The target is V-type ATP synthase subunit D from Propionibacteriales.

Target sequence: MQSLVATRSELLDRRRRAAFVAQGRDLLKDKRTALVREFRHHQTELLDGLERLRTLAVQARQHLDEATAVRGPETLASGALAAATGIGAELRSRTVAGVHVFDLRHDPVRRNAGTRGWAPALASAHLDTVALAYEEQLEWLLDLCAVELSVRRLATEIARTTTQVNALDNIVLPQLHDEARRIALTLDEREREEHARLRRARTRRASRDATSDRLDRSRSAA

Starting minibinder: MSKKLIKKVSRLMKKIQKKFLKALSRIRKNSGGDVDEVIDILQDMLDDVGPDIDEMIDALRKLL

The predicted pose of the binder on its target:
């Protein structure tokens, strides 16, 4: 246990530090409240987006099954899907309560039949439908990646902020309050001892003065 | 807030991303391949990610 110097200056120092720490703890609680609000918004967005991705995946599977059943073997130029891999993307960010949240900007993933990269004579409604379904899923997946990143960053910062609040509440503030209490008690004990010492000195002085007054009256009566 | 559920959501999203990227990589390696192989790769990917999406939705609903 550290030795505490029991002075009024040290007592005031502990009290000032406790007030400063409590103010910081309250600011962290306010930050956490804002982060939780943003987290719930992005969590709902991710959930809604995943439900839509699930629906698109079911639709894409149905289109693939239909394409297989209707058409025999043909060459789907892997160039159409390779061209989709050339989609430009830009990660954009904004700040909420000190946490960067992200949106992904990208070129449209869906393409018209004339832009898919296979010859018009080979194009068909079935191939266009399959390509559209897959492109739509990829577009949504890209959007969801940005939302998920935001959810993860917000959750991490909420956890970090909670740990900070708990440390201040359960360790730092109690320690400062305990040190201040012990310093105050020591100062009170010193004051009581000083007061008792002064009372004893006054009592002895009063006894000497009273004895002197009796002796002085005895000598004067004479 | 459940750290286990948040970690699970993050892990599943990464798993879904990996499966989509793996499917694209397989299609690229079959440059000049036939339609049946591309369709098979896409069907395998859709079958593989479906349970992951469902599990992620379930985890997110528990957080709400």
């Amino acid at each position: 246990m550290q030795s505490l110097v029991a002075t009024r200056s040290e007592l005031l120092d502990r009290r000032r530090r406790a007030a400063f720490v409590a103010q910081g703890r309250d600011l962290l609680k306010d930050k956490r409240t804002a982060l939780v609000r943003e987290f719930r918004h992005h969590q709902t967005e991710l959930l809604d987006g995943l439900e839509r991705l699930r629906t698109l995946a079911v639709q894409a599977r149905q289109h693939l099954d239909e394409a297989t059943a209707v058409r025999g073997p043909e060459t789907l130029a892997s160039g159409a899907l390779a061209a989709a891999t050339g989609i430009g993307a830009e990660l954009r960010s904004r700040t909420v309560a000190g946490v960067h949240v992200f949106d992904l900007r990208h070129d449209p993933v869906r393409r018209n039949a004339g832009t898919r990269g296979w010859a018009p004579a080979l194009a068909s409604a079935h191939l266009d439908t399959v390509a559209l379904a897959y492109e739509e899923q990829l577009e949504w997946l890209l959007d969801l990646c940005a939302v998920e990143l935001s959810v993860r960053r917000l959750a991490t910062e909420i956890a970090r902020t909670t740990t900070q609040v708990n440390a201040l509440d359960n360790i730092v503030l109690p320690q400062l309050h305990d040190e201040a209490r012990r310093i105050a008690l020591t100062l009170d004990e010193r004051e009581r001892e000083e007061h008792a010492r002064l009372r004893r000195a006054r009592t002895r002085r009063a006894s000497r003065d009273a004895t002197s007054d009796r002796l002085d009256r005895s000598r004067s009566a004479a | 807030m459940s750290k286990k559920l948040i970690k699970k959501v993050s892990r599943l999203m990464k798993k879904i991303q990996k499966k989509f990227l793996k499917a694209l990589s397989r299609i690229r390696k079959n440059s000049g391949g036939d339609v049946d192989e591309v369709i098979d790769i896409l069907q395998d990917m859709l079958d593989d990610v479906g349970p992951d999406i469902d599990e992620m939705i379930d985890a997110l609903r528990k957080l709400l």

All structures and binding changes here are computational predictions, not measurements.

## Round 1

What is the expected affinity change when binder Leu60 goes to Tyr?

Result: A large predicted decrease. Leu60 rests against target Leu46 and Leu47 and makes a backbone hydrogen bond with target Gln43. With tyrosine, the binder cannot be placed reliably. The bulky, rigid ring probably fits this patch poorly.

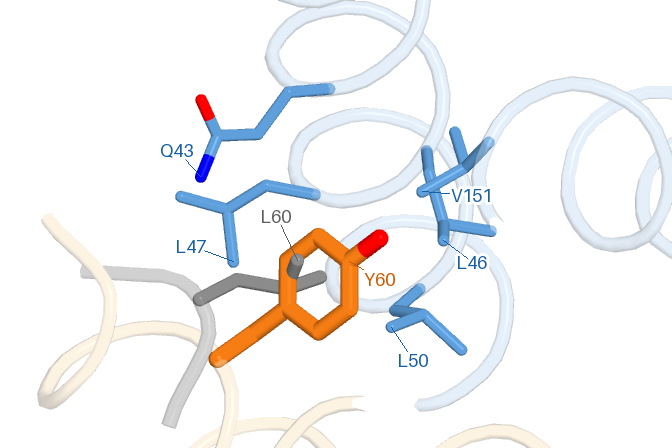
Leu60 to Tyr near target Gln43, Leu46 and Leu47, with the old side chain gray, the new one orange and target residues blue. Throughout, dashed lines are the polar contacts of just the one model drawn; the discussion ignores those that don't recur across predictions.

## Round 2

Is binder Phe20 to Tyr worth pursuing?

Result: Yes, it is predicted to bind far better. In the first helix, Phe20 contacts target Leu141. Tyrosine keeps that contact, adds packing against target Tyr134, Gln137 and Leu138, and makes a hydrogen bond to Gln137 and a backbone one with Tyr134. The site appears to suit a ring with a polar tip. This variant becomes the parent.

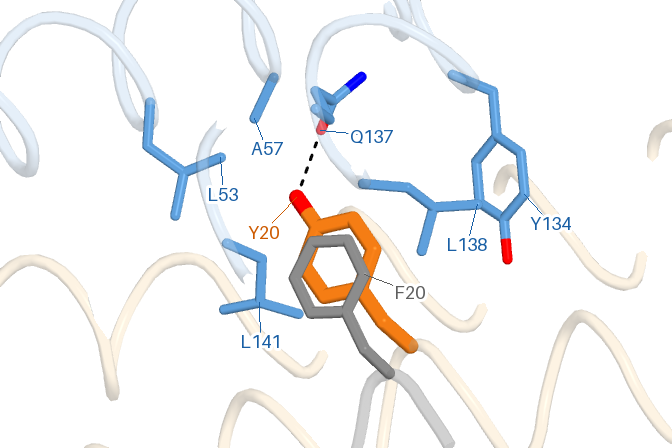
Phe20 to Tyr among target Tyr134, Gln137, Leu138 and Leu141.

## Round 3

Does binder Ile53 to Thr give a stronger binder?

Result: No, a much weaker one is predicted. Ile53, in the second helix, lies against target Leu53 and Arg54, whereas threonine only grazes target Leu50. The smaller, more polar side chain probably leaves this surface poorly covered.

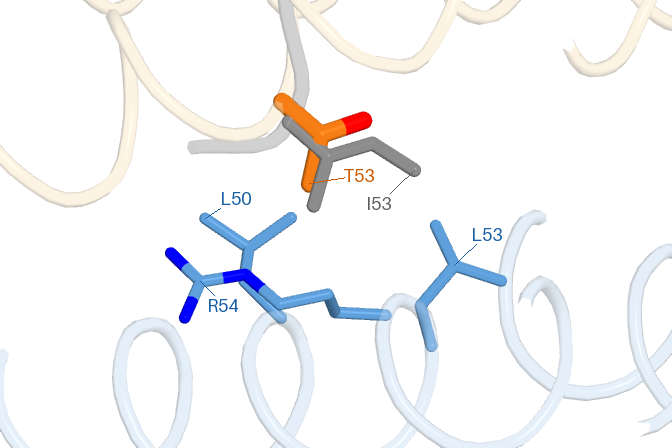
Ile53 to Thr beside target Leu50, Leu53 and Arg54.

## Round 4

Is binder Tyr20 to Asp positive, negative or null for affinity?

Result: Strongly negative, by prediction. No dependable bound arrangement emerges. Aspartate removes the ring that spans target Tyr134, Gln137, Leu138 and Leu141, and would likely bring a poorly compensated charge among those leucines.

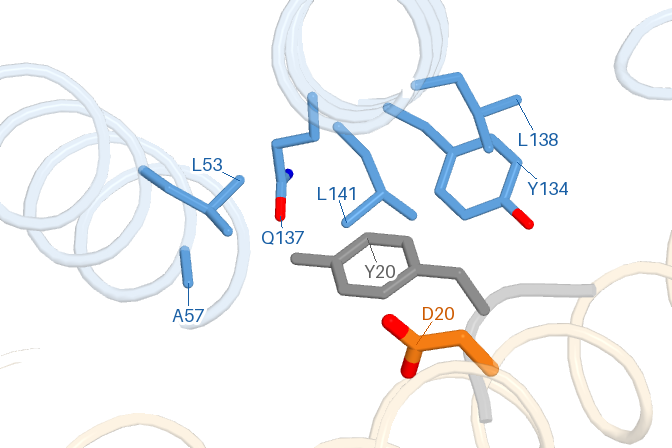
Tyr20 to Asp, laid onto the parent's pose, near target Tyr134, Gln137 and Leu141.

## Round 5

Does binder Leu42 to Ala leave binding increased, decreased or unchanged?

Result: Greatly decreased in the model. Leu42 bridges target Leu64 and Tyr134. Alanine still touches Tyr134 and gains a backbone hydrogen bond with it, but no longer reaches Leu64. Binder Tyr20 also loses its hold on Tyr134, suggesting that the leucine's bulk supports neighbouring contacts.

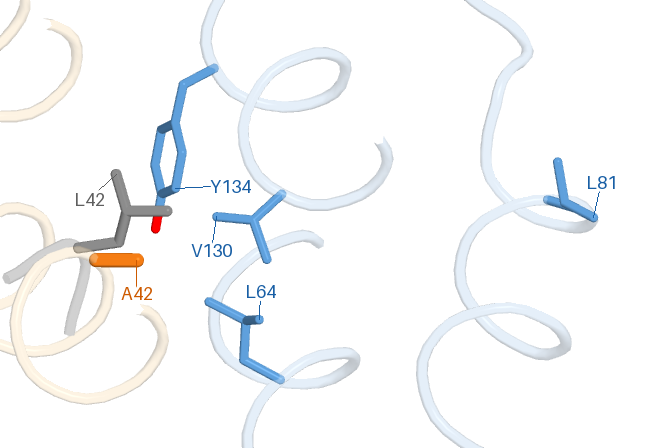
Leu42 to Ala near target Leu64 and Tyr134.

## Round 6

Does binder Met56 to Tyr gain or lose affinity relative to the parent?

Result: It is predicted to lose a great deal. Met56 nestles against target Leu46 and Leu50, while the tyrosine variant has no convincing docked position. A flexible, nonpolar chain may adapt to these leucines better than a stiff ring bearing a hydroxyl.

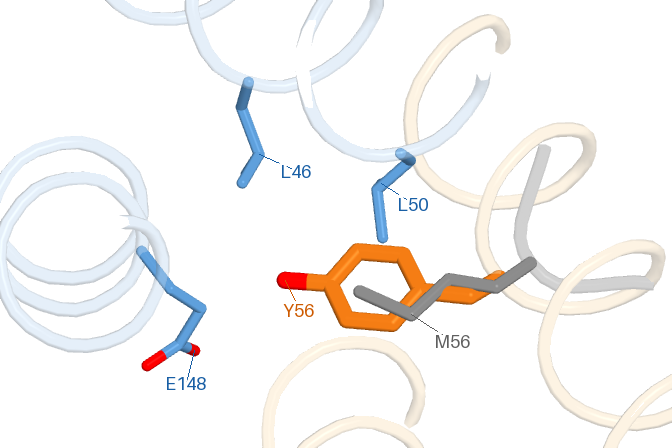
Met56 to Tyr near target Leu46, Leu50 and Glu148.

## Round 7

How is affinity expected to change with binder Asp47 to Leu?

Result: A decrease is predicted. Asp47 both touches target Arg61 and forms a salt bridge with it. Leucine keeps the contact but cannot pair with the charge, which probably explains the loss. Binder Tyr20 also slips off target Leu138.

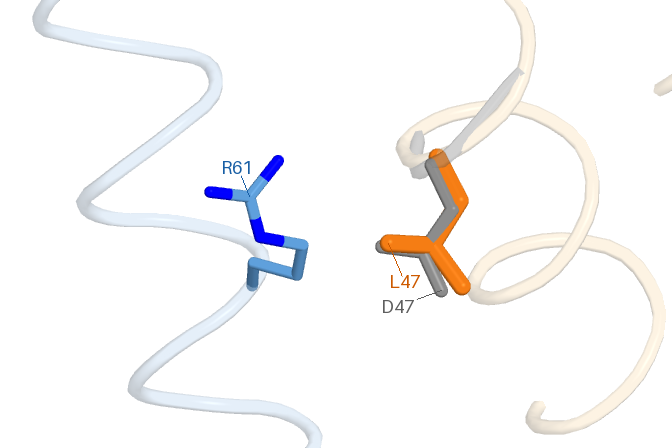
Asp47 to Leu beside target Arg61.

## Round 8

Is binder Gln17 to Asp worth pursuing for binding?

Result: No, predicted binding is far worse. Gln17, in the first helix, meets target Leu141 and Cys145. With aspartate, the modelled complex becomes unreliable. A short, negatively charged side chain may be costly to bury against this largely nonpolar surface.

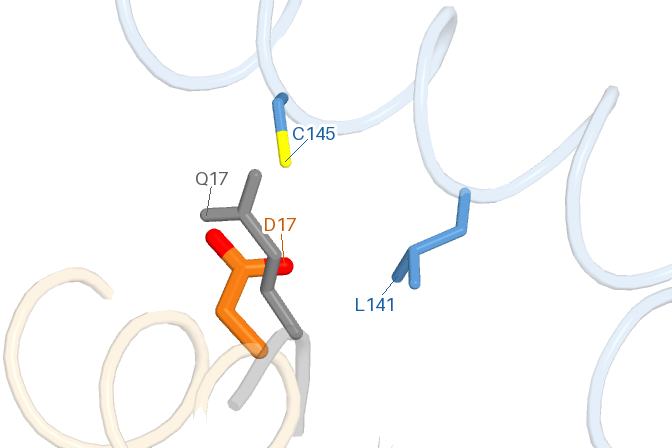
Gln17 to Asp, laid onto the parent's pose, beside target Leu141 and Cys145.

## Round 9

Is the binder stronger with Gln43 to Asn?

Result: No, it is expected to be weaker. Binder Gln43 touches target Leu64 and hydrogen-bonds to target Asp65. Asparagine keeps only the Leu64 contact, and binder Asp47 loses its packing against target Arg61. Shorter reach with no gain in nonpolar surface may be the problem.

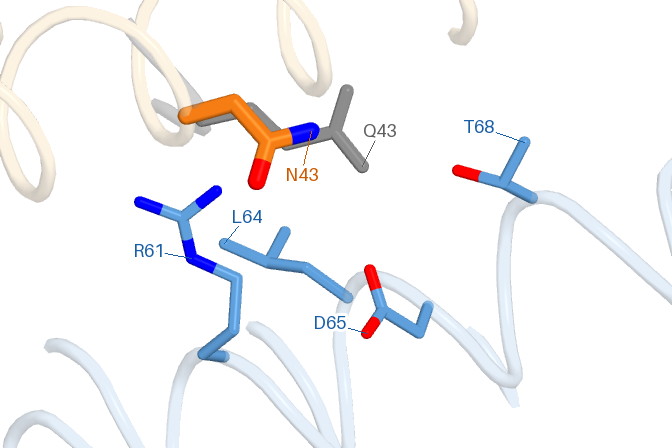
Gln43 to Asn near target Arg61, Leu64 and Asp65.

## Round 10

Does binder Ile27 to Val rate as positive, negative or null?

Result: Most likely null for predicted affinity. Both side chains touch Leu81 in a target loop, so isoleucine's extra carbon seems dispensable. The parent keeps Ile27.

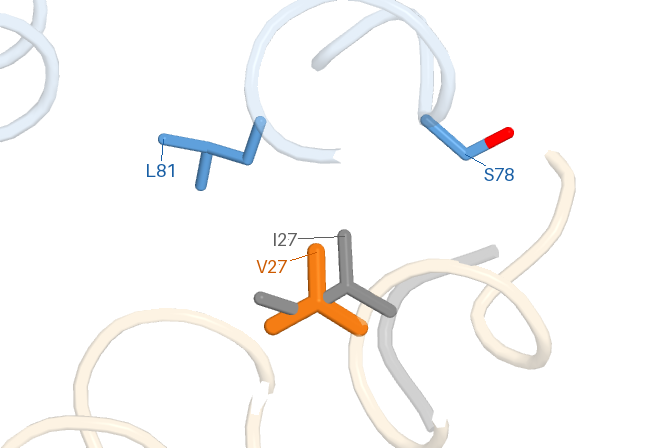
Ile27 to Val near target Ser78 and Leu81.

## Round 11

Is binding increased, decreased or unchanged by binder Gly50 to Ile?

Result: Increased, according to the model. Gly50, midway along the second helix, makes no lasting contact. Isoleucine reaches target Ala57 and Val58, apparently filling a vacant hydrophobic spot, although binder Tyr20 loses touch with target Leu138. This variant is the new parent.

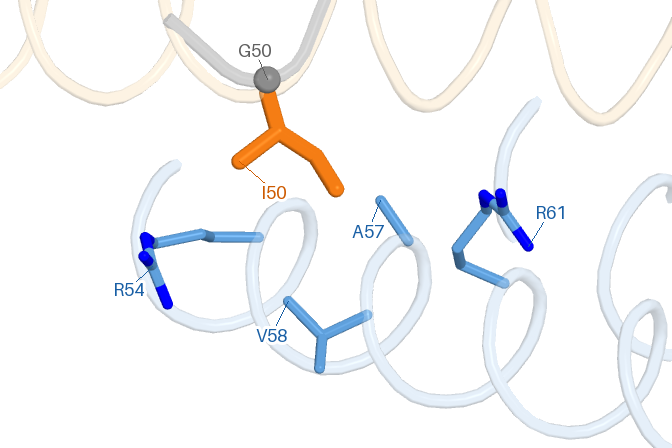
Gly50 to Ile facing target Ala57 and Val58.

## Round 12

Does binder Tyr20 to His gain or lose affinity?

Result: It loses predicted affinity. Histidine retains the hydrogen bond to target Gln137 and the contact with Leu141, but gives up packing on Gln137 and all interaction with target Tyr134. Taken with phenylalanine and aspartate, this suggests that the site rewards a large ring and hydrogen bonding together.

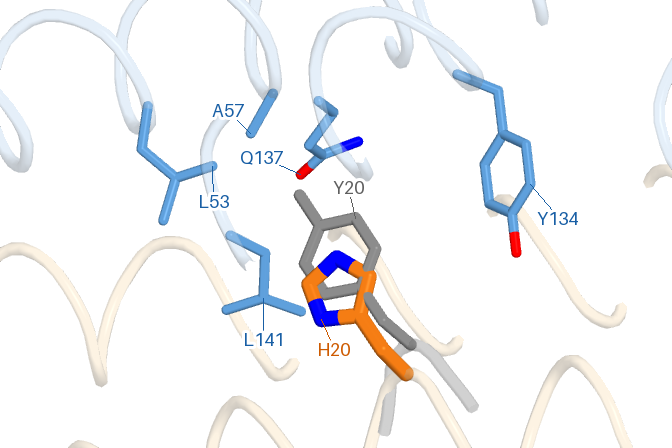
Tyr20 to His near target Tyr134, Gln137 and Leu141.

## Round 13

What affinity change is expected from binder Leu60 to Phe?

Result: A predicted decrease. Phenylalanine keeps target Leu46 and Leu47 and adds packing against target Gln43 and Val151, but the backbone hydrogen bond with Gln43 disappears. Binder Ser10 and Met13 also lose contacts, with target Arg152 and Leu141 respectively. As with tyrosine, a ring here may disturb how the binder sits.

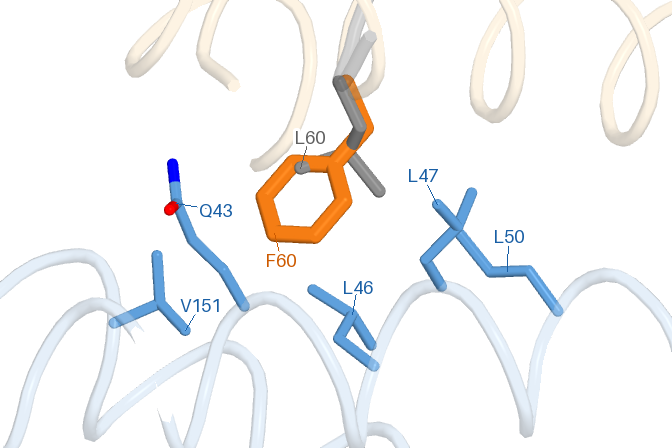
Leu60 to Phe among target Gln43, Leu46, Leu47 and Val151.

## Round 14

Is it worth combining binder Ile57 to Val, Leu60 to Gln, Arg61 to Ile and Leu64 to Met?

Result: Not for binding, which is predicted to be about the same. Val57 keeps target Leu50 but releases Leu47 and Glu51. Gln60 preserves the packing on target Leu46 and Leu47 and hydrogen-bonds to the backbone of target Gln43. Ile61 keeps Leu47 but forfeits the salt bridge to Glu51. Met64 settles against target Gln43, Thr44 and Leu47, where leucine only brushed Arg40. Gains and losses may cancel, but the individual effects cannot be separated. The parent stands.

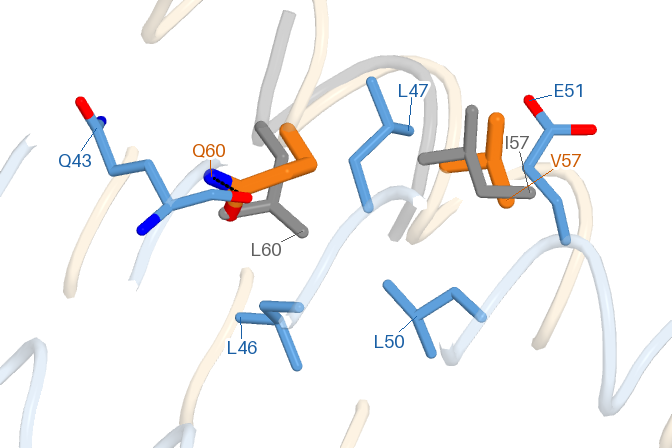
Leu60 to Gln and Ile57 to Val near target Gln43, Leu47, Leu50 and Glu51.

## Round 15

Does binder Gln43 to Lys make a stronger binder?

Result: No, it is predicted to bind about as well. Lysine keeps the packing on target Arg61 and Leu64, turns the hydrogen bond with Asp65 into a salt bridge, and hydrogen-bonds to target Thr68. Its positive charge also lies near that arginine, which may offset the gains. The substitution is not kept.

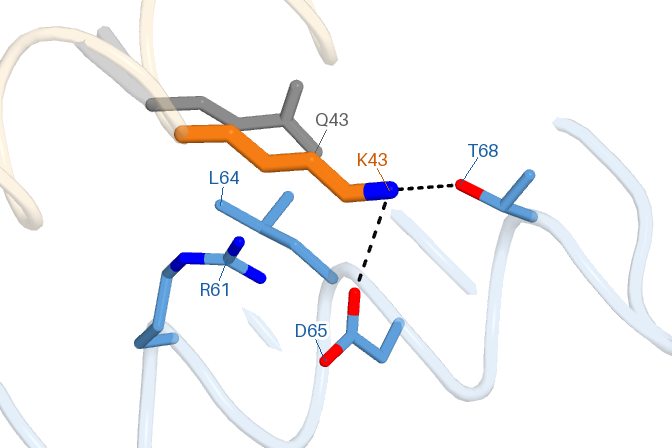
Gln43 to Lys among target Arg61, Leu64, Asp65 and Thr68.

## Round 16

Are binder Arg28 to Ala, Gln43 to Ile, Leu63 to Ile and Leu64 to Arg together positive, negative or null?

Result: Positive for predicted affinity. Position 28 barely meets the target before or after. Ile43 keeps the packing on target Arg61 and Leu64 without the hydrogen bond to Asp65, so that bond is not essential in this combination.

In the binder's tail, Ile63 retains a backbone hydrogen bond with target Gln43, adds one with Arg40 and touches Phe39. Arg64 also gains a backbone hydrogen bond with target Arg40, and binder Tyr20 regains target Leu138. A better anchored tail is a plausible explanation, but no single substitution can be credited. All four enter the parent.

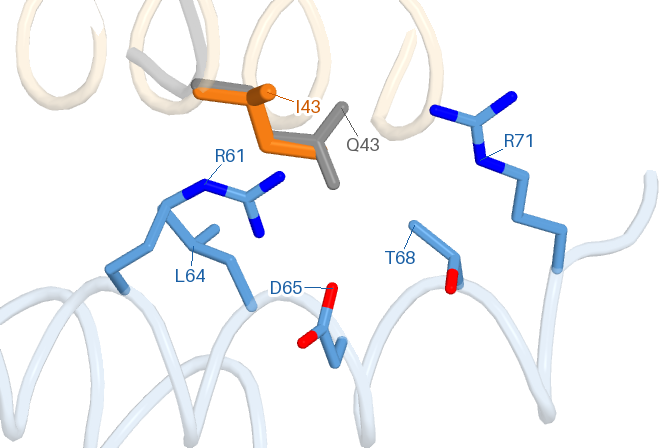
Gln43 to Ile near target Arg61, Leu64 and Asp65.

## Round 17

Do binder Leu24 to Met, Met56 to Phe, Ile63 to Asp and Arg64 to Tyr together increase binding, decrease it or leave it unchanged?

Result: Modelled binding decreases. Position 24 remains only loosely in touch with target Tyr134, and Phe56 keeps methionine's contacts with target Leu46 and Leu50. Asp63 and Tyr64, however, let go of target Phe39, Arg40 and Gln43, and binder Leu60 loses its backbone hydrogen bond with Gln43. The detached tail may be responsible, though a cost from the ring at 56 cannot be excluded.

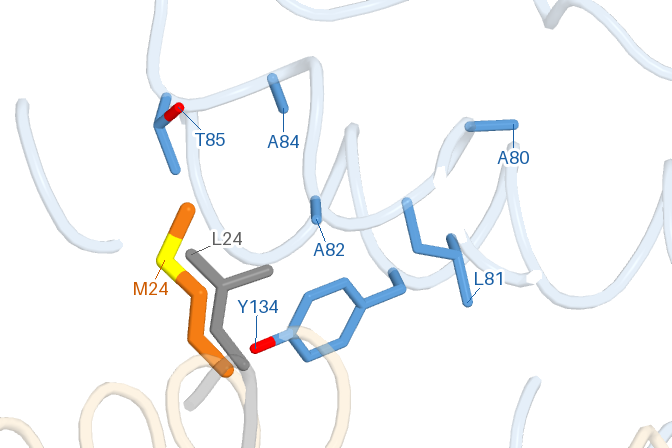
Leu24 to Met near target Leu81 and Tyr134.

## Round 18

Does binder Gln17 to Lys gain or lose affinity against the parent?

Result: Neither; predicted affinity is conserved. In this parent, Gln17 only skims target Leu141 and Cys145. Lysine lies against Cys145, and binder Leu24 gains contact with target Tyr134, to no clear benefit. Unlike aspartate, lysine may be long enough to keep its charge in water. Gln17 stays.

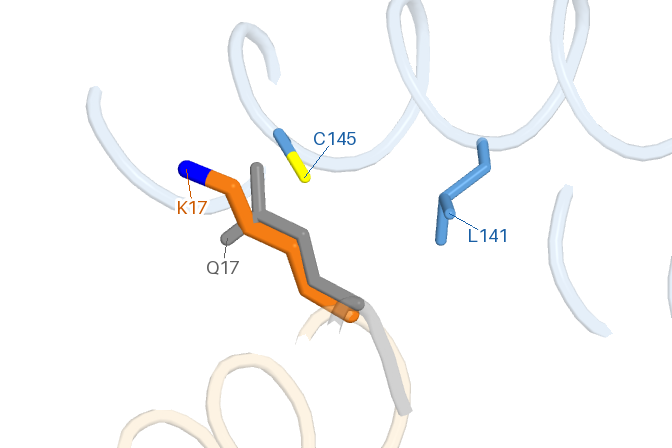
Gln17 to Lys beside target Leu141 and Cys145.

## What the target wants

The best design, from round 16, is: MSKKLIKKVSRLMKKIQKKYLKALSRIAKNSGGDVDEVIDILIDMLDDVIPDIDEMIDALRKIR

It carries Phe20 to Tyr, Arg28 to Ala, Gln43 to Ile, Gly50 to Ile, Leu63 to Ile and Leu64 to Arg. It is predicted to bind far better than the starting design, with a confidently modelled interface.

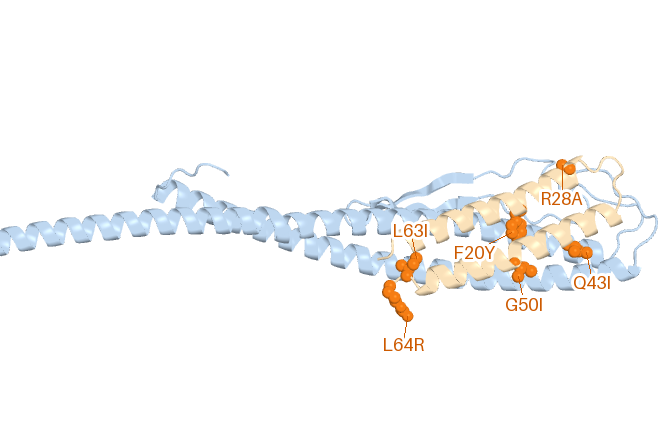
The final complex, with the target pale blue, the binder pale orange and side chains that differ from the start as orange spheres.

In the binder's first helix, the predictions favor tyrosine at 20, packing and hydrogen-bonding around target Tyr134 and Gln137. Along the second helix, they favor non-aromatic hydrophobic side chains: Leu42 against target Leu64 and Tyr134, Ile50 against Ala57 and Val58, Ile53 against Leu53 and Arg54, and Met56 and Leu60 against the patch around Leu46. They also favor an acidic residue at binder position 47, paired with target Arg61.

Binder Ile43 and a tail held against target Phe39, Arg40 and Gln43 are supported only as parts of a group. Binder position 27 tolerates valine, and 17 and 43 tolerate lysine.

The predictions argue against aspartate at binder positions 17 and 20, histidine at 20, alanine at 42, asparagine at 43, leucine at 47, threonine at 53, tyrosine at 56, and either phenylalanine or tyrosine at 60.